Student: The target is plasmid stabilization protein: MNYILQYTKHALKDLKKTKKKNLHDYNKLKEDLEKLRQNPYTSANINIKSSKCPRCKRMKSGTHRIIYYIHTTKPIIEIVMIIERKKNYRDF

The starting antibody Fv, numbered sequentially along each chain, is: VH: EVQLVQSGAEVKKPGSSVKVSCKASGGSLRNYVISWVRQAPGQGLEWMGVIIPRYDYINYAQKFQGRVTITADESTSTAYMELSSLRSEDTAVYYCARQDLSGNYVDYWGQGTLVTVSS VL: NFMLTQPHSVSESPGKTVTISCTRSSGSISKGHVQWYQQRPGSAPTTVIYEDNKRPSGVPDRFSGSIDSSSNSASLTISGLKTEDEADYYCQSFDPKLLQQVFGGGTKLTVL

A model of the two together, with the target as the first chain:
């Protein structure tokens, strides 16, 4: 598929932080983001409800979760944030 | 106020090409989804393709693949649709339409450009 | 690709309510948001409904949209019909697997 990954400012900061902190985790995230771009509807994902992003999905990427949503009118996947699984994030 | 202003009507012979322009007045194309849609006389709307200049993204309807070329010139805020190997069934009004890249709906349509293909 | 099928024409009297259907031929109607466009004679289309049931600013609330998964269809409902509502109406959806936009065949609404 030919989807576009579009990143929020928050998601870009999360990626930069991860790259500085642990290059292995960063490389795993980049690999899984590319898999998501190529195959957004057959990736292992979970529908979530969040007051900040009511139509968001999540997927595992090693010790992280990728929070995203897929636009339904244009070929864009919005990468909303990337969180560590050990952190206590509400609604994610 | 934003308007999409299209080039004027054209009469073309079979086998030739037409290039229709769509200029965004008072704005840029960079952060927009620009679609091309045509309508033959008495017929419905038919999607032709899309350009998203920010991402250098172009996609065409399967029916027009190989005959249509969609481009944009950000310096002039103008999108173009070129249709080659014209046939009489390509006689239609050609529309451009705009959606904000962060928005959720088409907010402006051009006025339409009539292309008549006749021998 | 899937097709979107609309009735060719519908008619109703001023002040009444009309519903225009849009049936998806394959795959679920719920897999892509449905837009509705109004086109008056000699004019470019305008958006009256997006994302199934949302109205752009300036569209009267007598225009509404809905999805019926059991019939695999979307509907545009216009209540309190006015003569200015006489137009062609098109549904549209995006195919997320093929990255194609699909229009319905259009419905001519006559207000008698």
């Amino acid at each position: 598929m030919n989807y576009i990954l579009q990143y929020t400012k928050h998601a870009l900061k999360d990626l930069k932080k991860t790259k500085k902190k642990n290059l292995h985790d960063y490389n795993k995230l980049k690999e899984d983001l590319e898999k998501l771009r190529q195959n957004p509807y057959t990736s292992a994902n979970i529908n979530i409800k969040s007051s900040k992003c009511p139509r968001c999905k999540r997927m595992k990427s090693g010790t992280h979760r990728i929070i995203y949503y897929i636009h339904t009118t244009k070929p864009i996947i919005e990468i909303v944030m990337i969180i560590e699984r050990k952190k206590n994030y509400r609604d994610f | 106020e934003v308007q999409l202003v299209q080039s004027g009507a054209e009469v073309k012979k079979p086998g030739s090409s037409v290039k229709v322009s769509c200029k965004a007045s008072g704005g840029s194309l960079r952060n927009y989804v620009i679609s091309w849609v045509r309508q033959a006389p008495g017929q419905g709307l038919e999607w032709m393709g899309v350009i998203i200049p920010r991402y250098d993204y172009i996609n065409y309807a399967q029916k027009f693949q190989g005959r249509v070329t969609i481009t944009a010139d950000e310096s002039t805020s103008t999108a173009y649709m070129e249709l080659s190997s014209l046939r009489s069934e390509d006689t239609a009004v050609y529309y451009c339409a705009r959606q904000d890249l962060s928005g959720n709906y088409v907010d402006y349509w051009g006025q339409g450009t009539l292309v008549t293909v006749s021998s | 690709n899937f097709m979107l099928t609309q009735p060719h024409s519908v008619s109703e009297s001023p002040g009444k309510t009309v519903t225009i259907s849009c049936t998806r031929s394959s795959g679920s109607i719920s897999k892509g948001h449905v837009q509705w466009y109004q086109q008056r004679p000699g004019s470019a289309p305008t958006t009256v409904i997006y994302e199934d049931n949302k109205r752009p600013s300036g569209v009267p609330d007598r225009f509404s949209g809905s999805i019926d998964s059991s019939s695999n269809s979307a509907s545009l409902t216009i209540s309190g019909l006015k003569t200015e509502d006489e137009a062609d109406y098109y549904c549209q959806s995006f195919d997320p697997k093929l990255l194609q936009q699909v229009f319905g065949g259009g419905t001519k609404l006559t207000v008698l």

Tutor: Every structure here is computed, and every binding outcome is inferred from those models rather than measured.

Student: Which better describes light F94H: a stronger binder than the starting design, or a weaker one?

Tutor: A far weaker one, by prediction. Light Phe94 in CDR-L3 lies against target Thr72, Thr73, Lys74 and Pro75. With histidine, no reliable binding pose emerges, suggesting that this target loop prefers a larger, less polar ring.

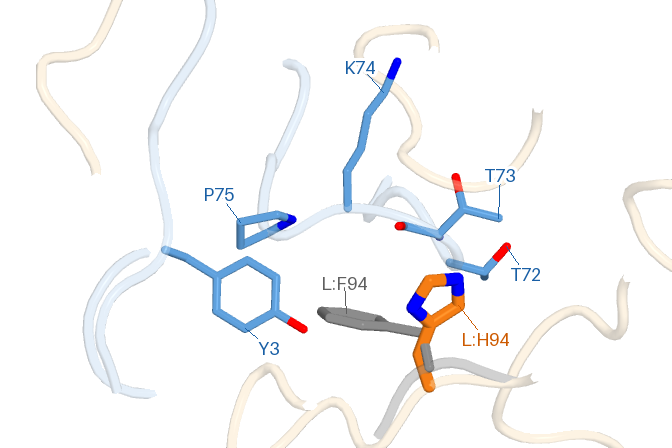
Light F94H overlaid on the earlier pose near target Thr72 to Pro75, with the old side chain gray, the new one orange and target residues blue. These views use one predicted model apiece and draw its polar contacts as dashes; some don't hold up in repeat predictions, and the text doesn't count them.

Student: Sort light P96Y into one of three bins: stronger binder, weaker binder, or no change.

Tutor: Weaker binder, as modelled. Light Pro96, also in CDR-L3, makes a backbone hydrogen bond to target Tyr3 and rests against target Tyr41. Tyrosine keeps both, so the contacts don't explain the loss.

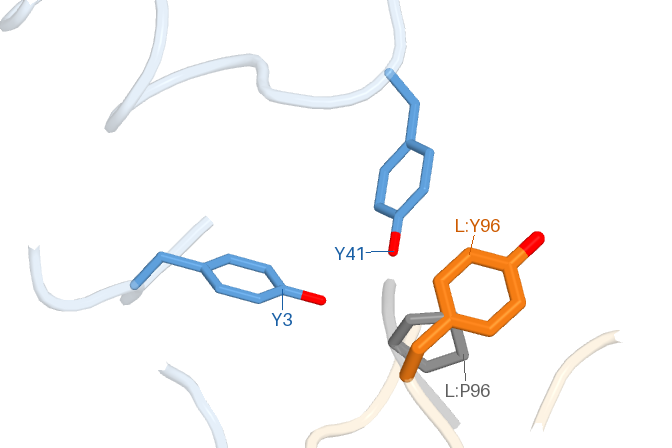
Light P96Y beside target Tyr3 and Tyr41.

Student: Say whether heavy Y55L/light H33Y raises binding.

Tutor: It doesn't; predicted binding falls sharply. Heavy Tyr55 in CDR-H2 covers target strand residues Ile4 and Gln6, hydrogen-bonding to the latter. Light His33 in CDR-L1 touches and hydrogen-bonds to target Thr72. The variant cannot be placed confidently, and this pair alone can't show which mutation is responsible.

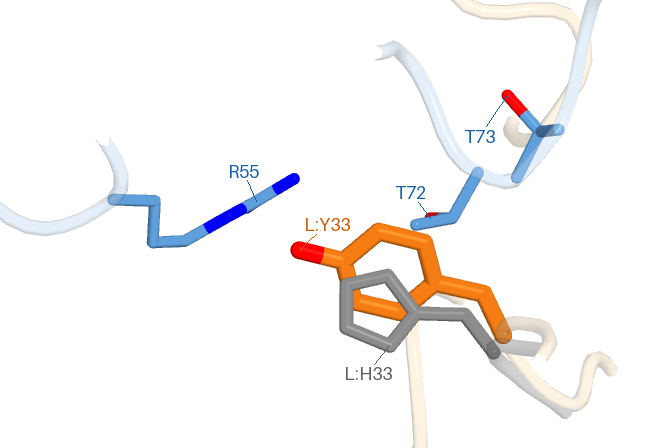
Light H33Y overlaid on the earlier pose near target Arg55, Thr72 and Thr73.

Student: Does heavy S102Q/light P96L make the binder less effective?

Tutor: No; it is predicted to be about equally effective. Heavy Ser102 in CDR-H3 grazes target Lys74, and glutamine brushes additional neighbors only lightly. Light Leu96 keeps proline's contacts and reaches target Thr72, while heavy Val33 meets target Lys74. The extra contact brings no net benefit.

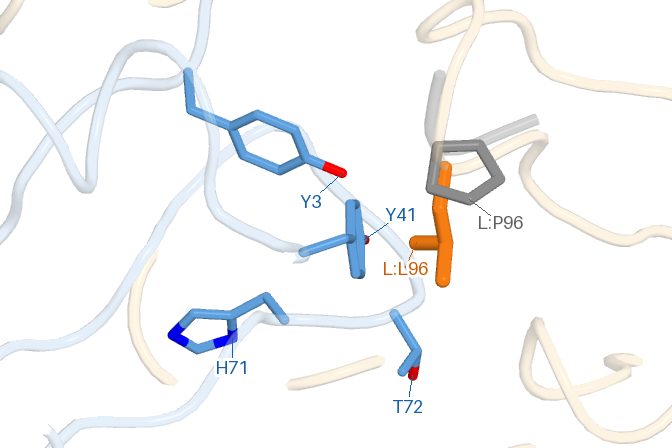
Light P96L with target Tyr3, Tyr41, His71 and Thr72.

Student: After light H33Y alone, does the antibody bind more or less avidly?

Tutor: Far less avidly, the prediction suggests, again without a dependable pose. This mutation is therefore enough to cause a drop like the one seen with heavy Y55L alongside it. Tyrosine may be too bulky where histidine meets target Thr72.

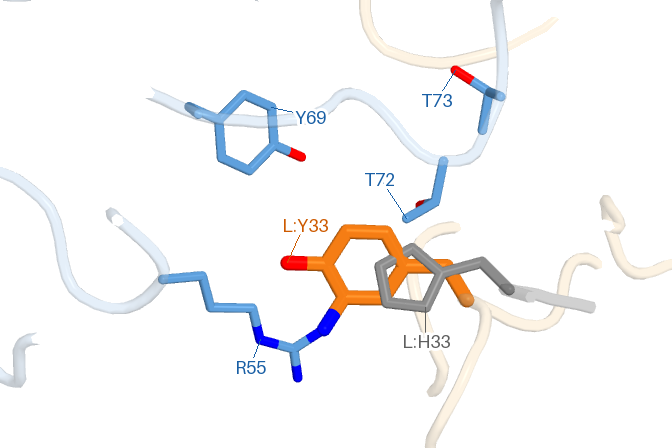
Light H33Y with target Arg55, Tyr69, Thr72 and Thr73.

Student: Does heavy S102G/light Q100R weaken or strengthen the association?

Tutor: Neither, in the model. Heavy residue 102 only skims target Lys74 either way, and light residue 100 makes no lasting target contact as glutamine or arginine.

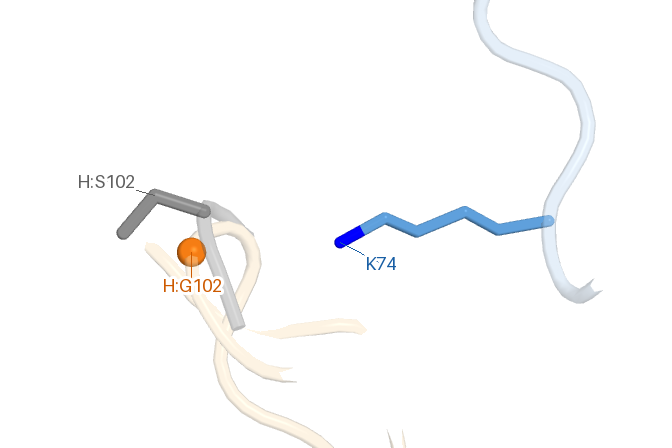
Heavy S102G beside target Lys74.

Student: Is heavy Y55F a stronger or weaker binder than the best design so far?

Tutor: A weaker one, by prediction, so the starting design still leads. Phenylalanine stays against target Ile4 but loses the packing and hydrogen bond with target Gln6. Only the hydroxyl is removed, so its bond to that polar residue probably matters.

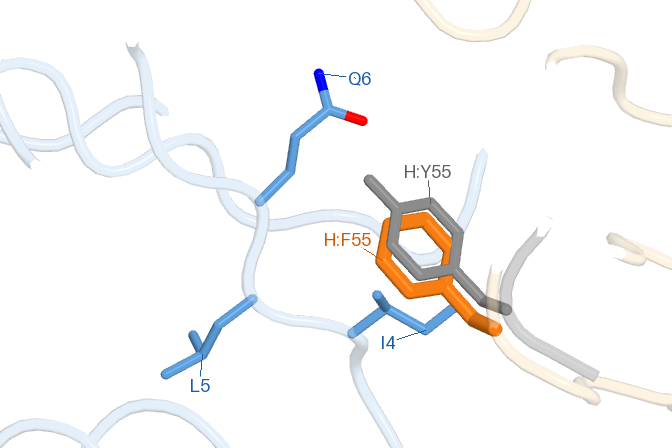
Heavy Y55F with target Ile4, Leu5 and Gln6.

Student: Where does light H33S belong: stronger binder, weaker binder, or no change?

Tutor: Stronger binder, as computed, and the mutation is carried forward. Serine gives up histidine's packing against target Thr72 but keeps a hydrogen bond to it and adds one to its backbone. A small polar group seems to fit this loop, consistent with bulky tyrosine faring badly.

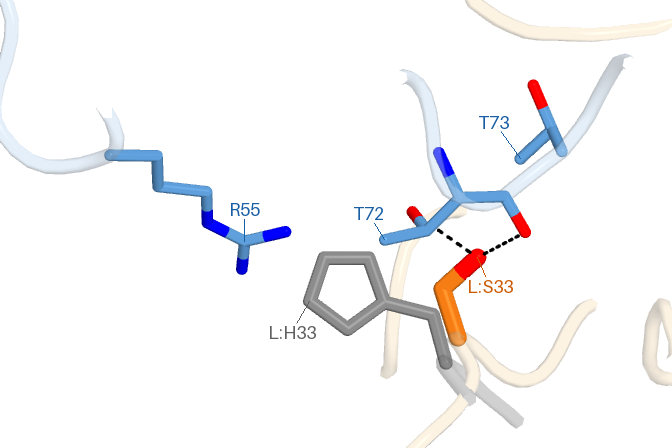
Light H33S with target Arg55, Thr72 and Thr73.

Student: Tell me whether adding light F94M/L99D raises binding.

Tutor: It doesn't; modelled binding drops steeply, with no trustworthy pose. Methionine replaces the ring lying along target Thr72 to Pro75. Aspartate puts a charge where light Leu99 nestles against target Asn2, Tyr3 and Pro75. Either could disrupt the packing of CDR-L3.

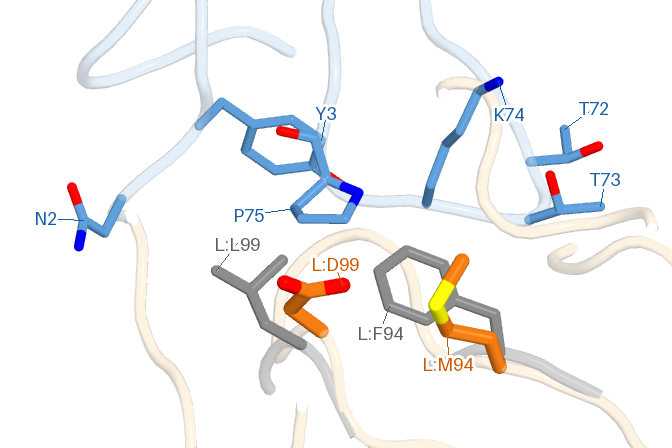
Light F94M/L99D overlaid on the earlier pose near target Asn2, Tyr3 and Thr72 to Pro75.

Student: Does light P96S render the binder less effective?

Tutor: No; expected binding is about the same. Serine keeps the contacts with target Tyr3 and Tyr41, although heavy Tyr57 loses touch with target Asn2. A backbone hydrogen bond needs no particular side chain, which may explain why serine and leucine are tolerated, though not why tyrosine does worse.

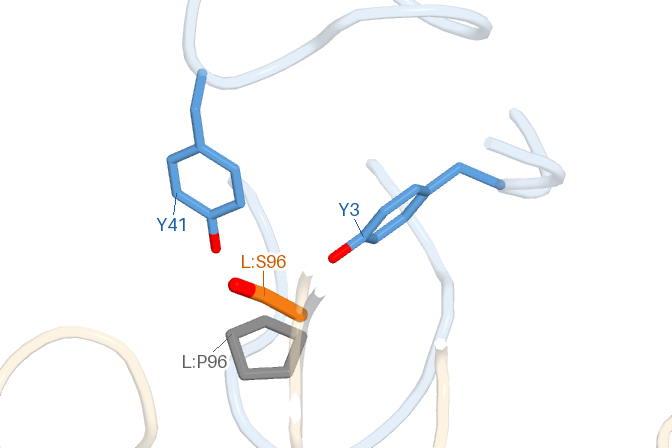
Light P96S beside target Tyr3 and Tyr41.

Student: After heavy I52V/Y57H, is binding more or less avid?

Tutor: Much less avid, it seems from the prediction. In CDR-H2, heavy Ile52 and Tyr57 both press against target Pro75, and the tyrosine also reaches target Asn2 and Ile4. The variant has no convincing pose. Shortening one side chain and making the other more polar may loosen this hydrophobic patch, but their effects can't be separated.

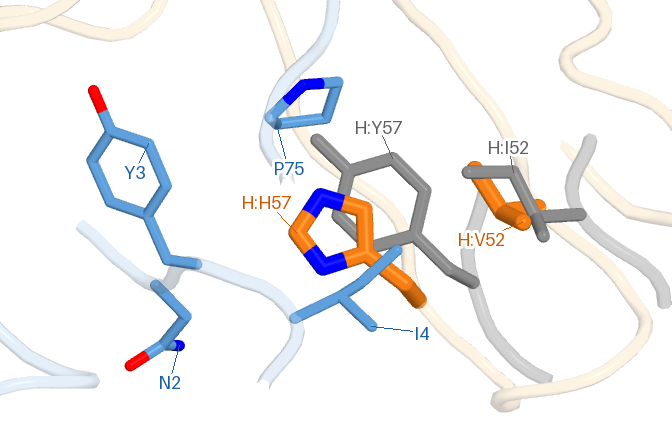
Heavy I52V/Y57H with target Asn2, Tyr3, Ile4 and Pro75.

Student: Does heavy Y55F/light D52N weaken or strengthen the association?

Tutor: It weakens it, in the model. Heavy Phe55 touches both target Ile4 and Gln6 this time, but again lacks the hydrogen bond. Light residue 52 in CDR-L2 has no stable target contact either way, and light Lys97 loses contact with target Met1. Given heavy Y55F alone, the missing hydroxyl is the likelier cause.

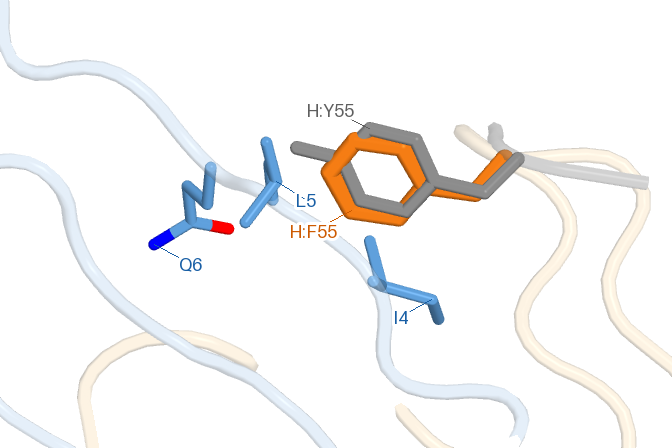
Heavy Y55F beside target Ile4, Leu5 and Gln6.

Student: Which describes heavy I52W: stronger or weaker than the best design so far?

Tutor: Far weaker, by prediction, with no reliable placement on the target. Heavy Ile52 sits against target Pro75, and tryptophan's double ring probably overfills that space.

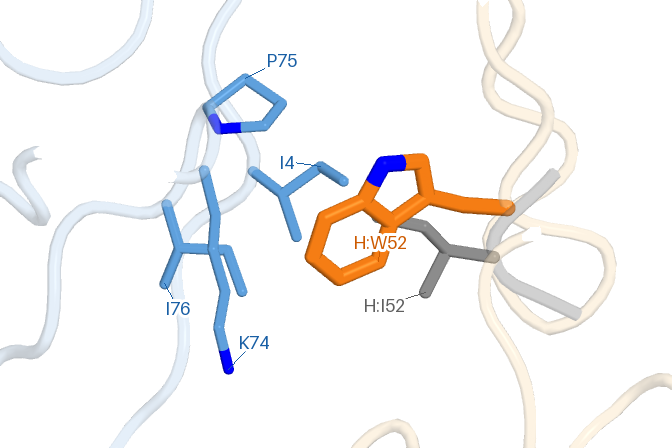
Heavy I52W with target Ile4, Lys74, Pro75 and Ile76.

Student: Sort light Q100H/Q101E: stronger binder, weaker binder, or no change.

Tutor: Stronger binder, as modelled, and both mutations join light H33S. Light Gln101's hydrogen bond to the backbone of target Thr73 disappears, and neither new residue holds a target contact. Instead, heavy Val33 packs against target Lys74 and heavy Gln99 hydrogen-bonds to it. The pair may help the heavy chain settle around that lysine, but neither mutation can be credited alone.

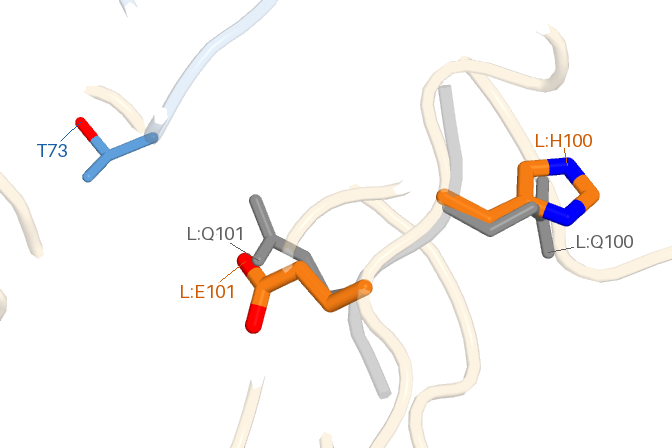
Light Q100H/Q101E near target Thr73.

Student: Say whether light K97D raises binding.

Tutor: It doesn't; predicted binding is essentially flat. In the best design so far, light Lys97 has no persistent target contact, and aspartate merely grazes target Met1. The position seems too peripheral for charge reversal to matter.

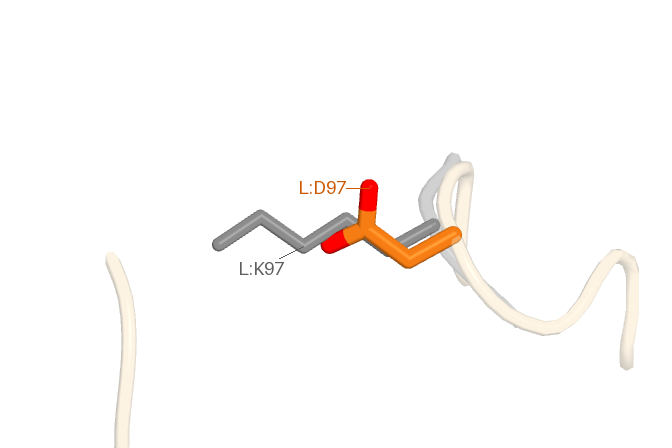
Light K97D, with no target residue close enough to draw.

Student: Does heavy D107S leave the binder less effective?

Tutor: No, more effective, by prediction, and it is kept. Neither residue at this CDR-H3 position engages the target steadily. However, heavy Tyr105 gains hydrogen bonds to target Arg55 and His71 and lies against that histidine. Meanwhile, the backbone bonds from heavy Leu101 and Gly103 to target Lys74 disappear, as does light Ser33's bond to the backbone of target Thr72. Removing the charge may let CDR-H3 rearrange favorably.

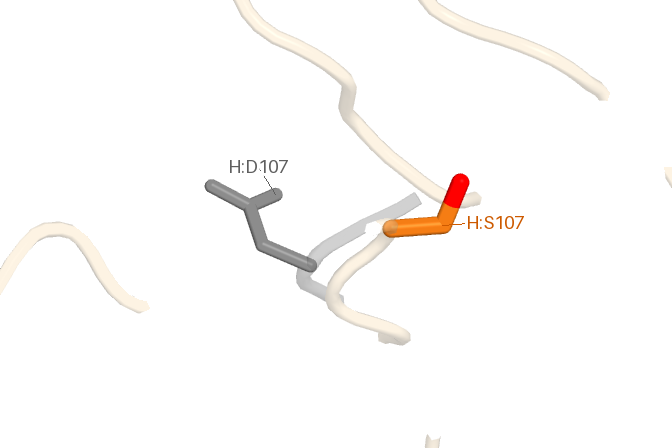
Heavy D107S, with no target residue near enough to show.

Student: After heavy D100E/S102Y, does the antibody bind more or less avidly?

Tutor: Far less avidly, the model suggests. Heavy Glu100 keeps the backbone bond to target Lys74, and heavy Tyr102 rests on target Gln6, which serine only brushed. Heavy Leu101 and light Ser33 also gain contacts. But heavy Val33 leaves target Lys74, and heavy Tyr105 loses its bonds to target Arg55 and the Thr72 backbone. Either larger side chain may shift CDR-H3 at a cost the new contacts don't repay.

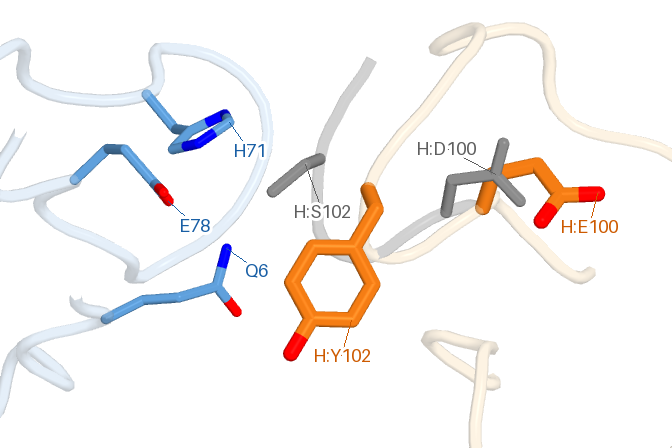
Heavy D100E/S102Y with target Gln6, His71 and Glu78.

Student: Which design ranks best overall?

Tutor: The one carrying light H33S/Q100H/Q101E and heavy D107S, predicted to bind far better than the start: VH: EVQLVQSGAEVKKPGSSVKVSCKASGGSLRNYVISWVRQAPGQGLEWMGVIIPRYDYINYAQKFQGRVTITADESTSTAYMELSSLRSEDTAVYYCARQDLSGNYVSYWGQGTLVTVSS VL: NFMLTQPHSVSESPGKTVTISCTRSSGSISKGSVQWYQQRPGSAPTTVIYEDNKRPSGVPDRFSGSIDSSSNSASLTISGLKTEDEADYYCQSFDPKLLHEVFGGGTKLTVL

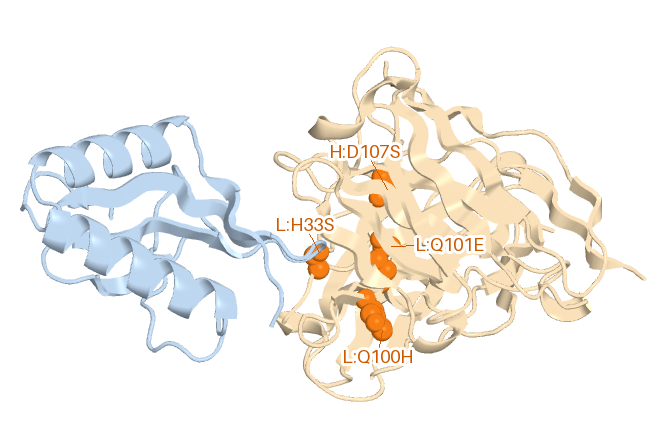
The whole final complex, target pale blue and binder pale orange, with side chains that differ from the start as orange spheres.

Student: What does this target want from a binder?

Tutor: The predictions favor hydrophobic packing around target Pro75, supplied by aromatic light Phe94 and heavy Tyr57 and aliphatic light Leu99 and heavy Ile52. Beside that patch, they favor a tyrosine at heavy 55 for target Gln6 and a small hydrogen-bonding residue at light 33 for target Thr72.

In the best model, heavy Val33, Gln99 and Asp100 hold target Lys74, heavy Tyr105 bonds to target Arg55 and His71, and light Glu51 forms a salt bridge with that arginine. Serine at heavy 107 and the light His100/Glu101 pair appear to help indirectly.

The predictions argue against bulky rings at light 33, light 96 and heavy 52, histidine at light 94, and removing heavy Tyr55's hydroxyl. On the weaker evidence of paired mutations, they also discourage charge at light 99, shrinking heavy 52 and 57, and enlarging heavy 100 and 102 together.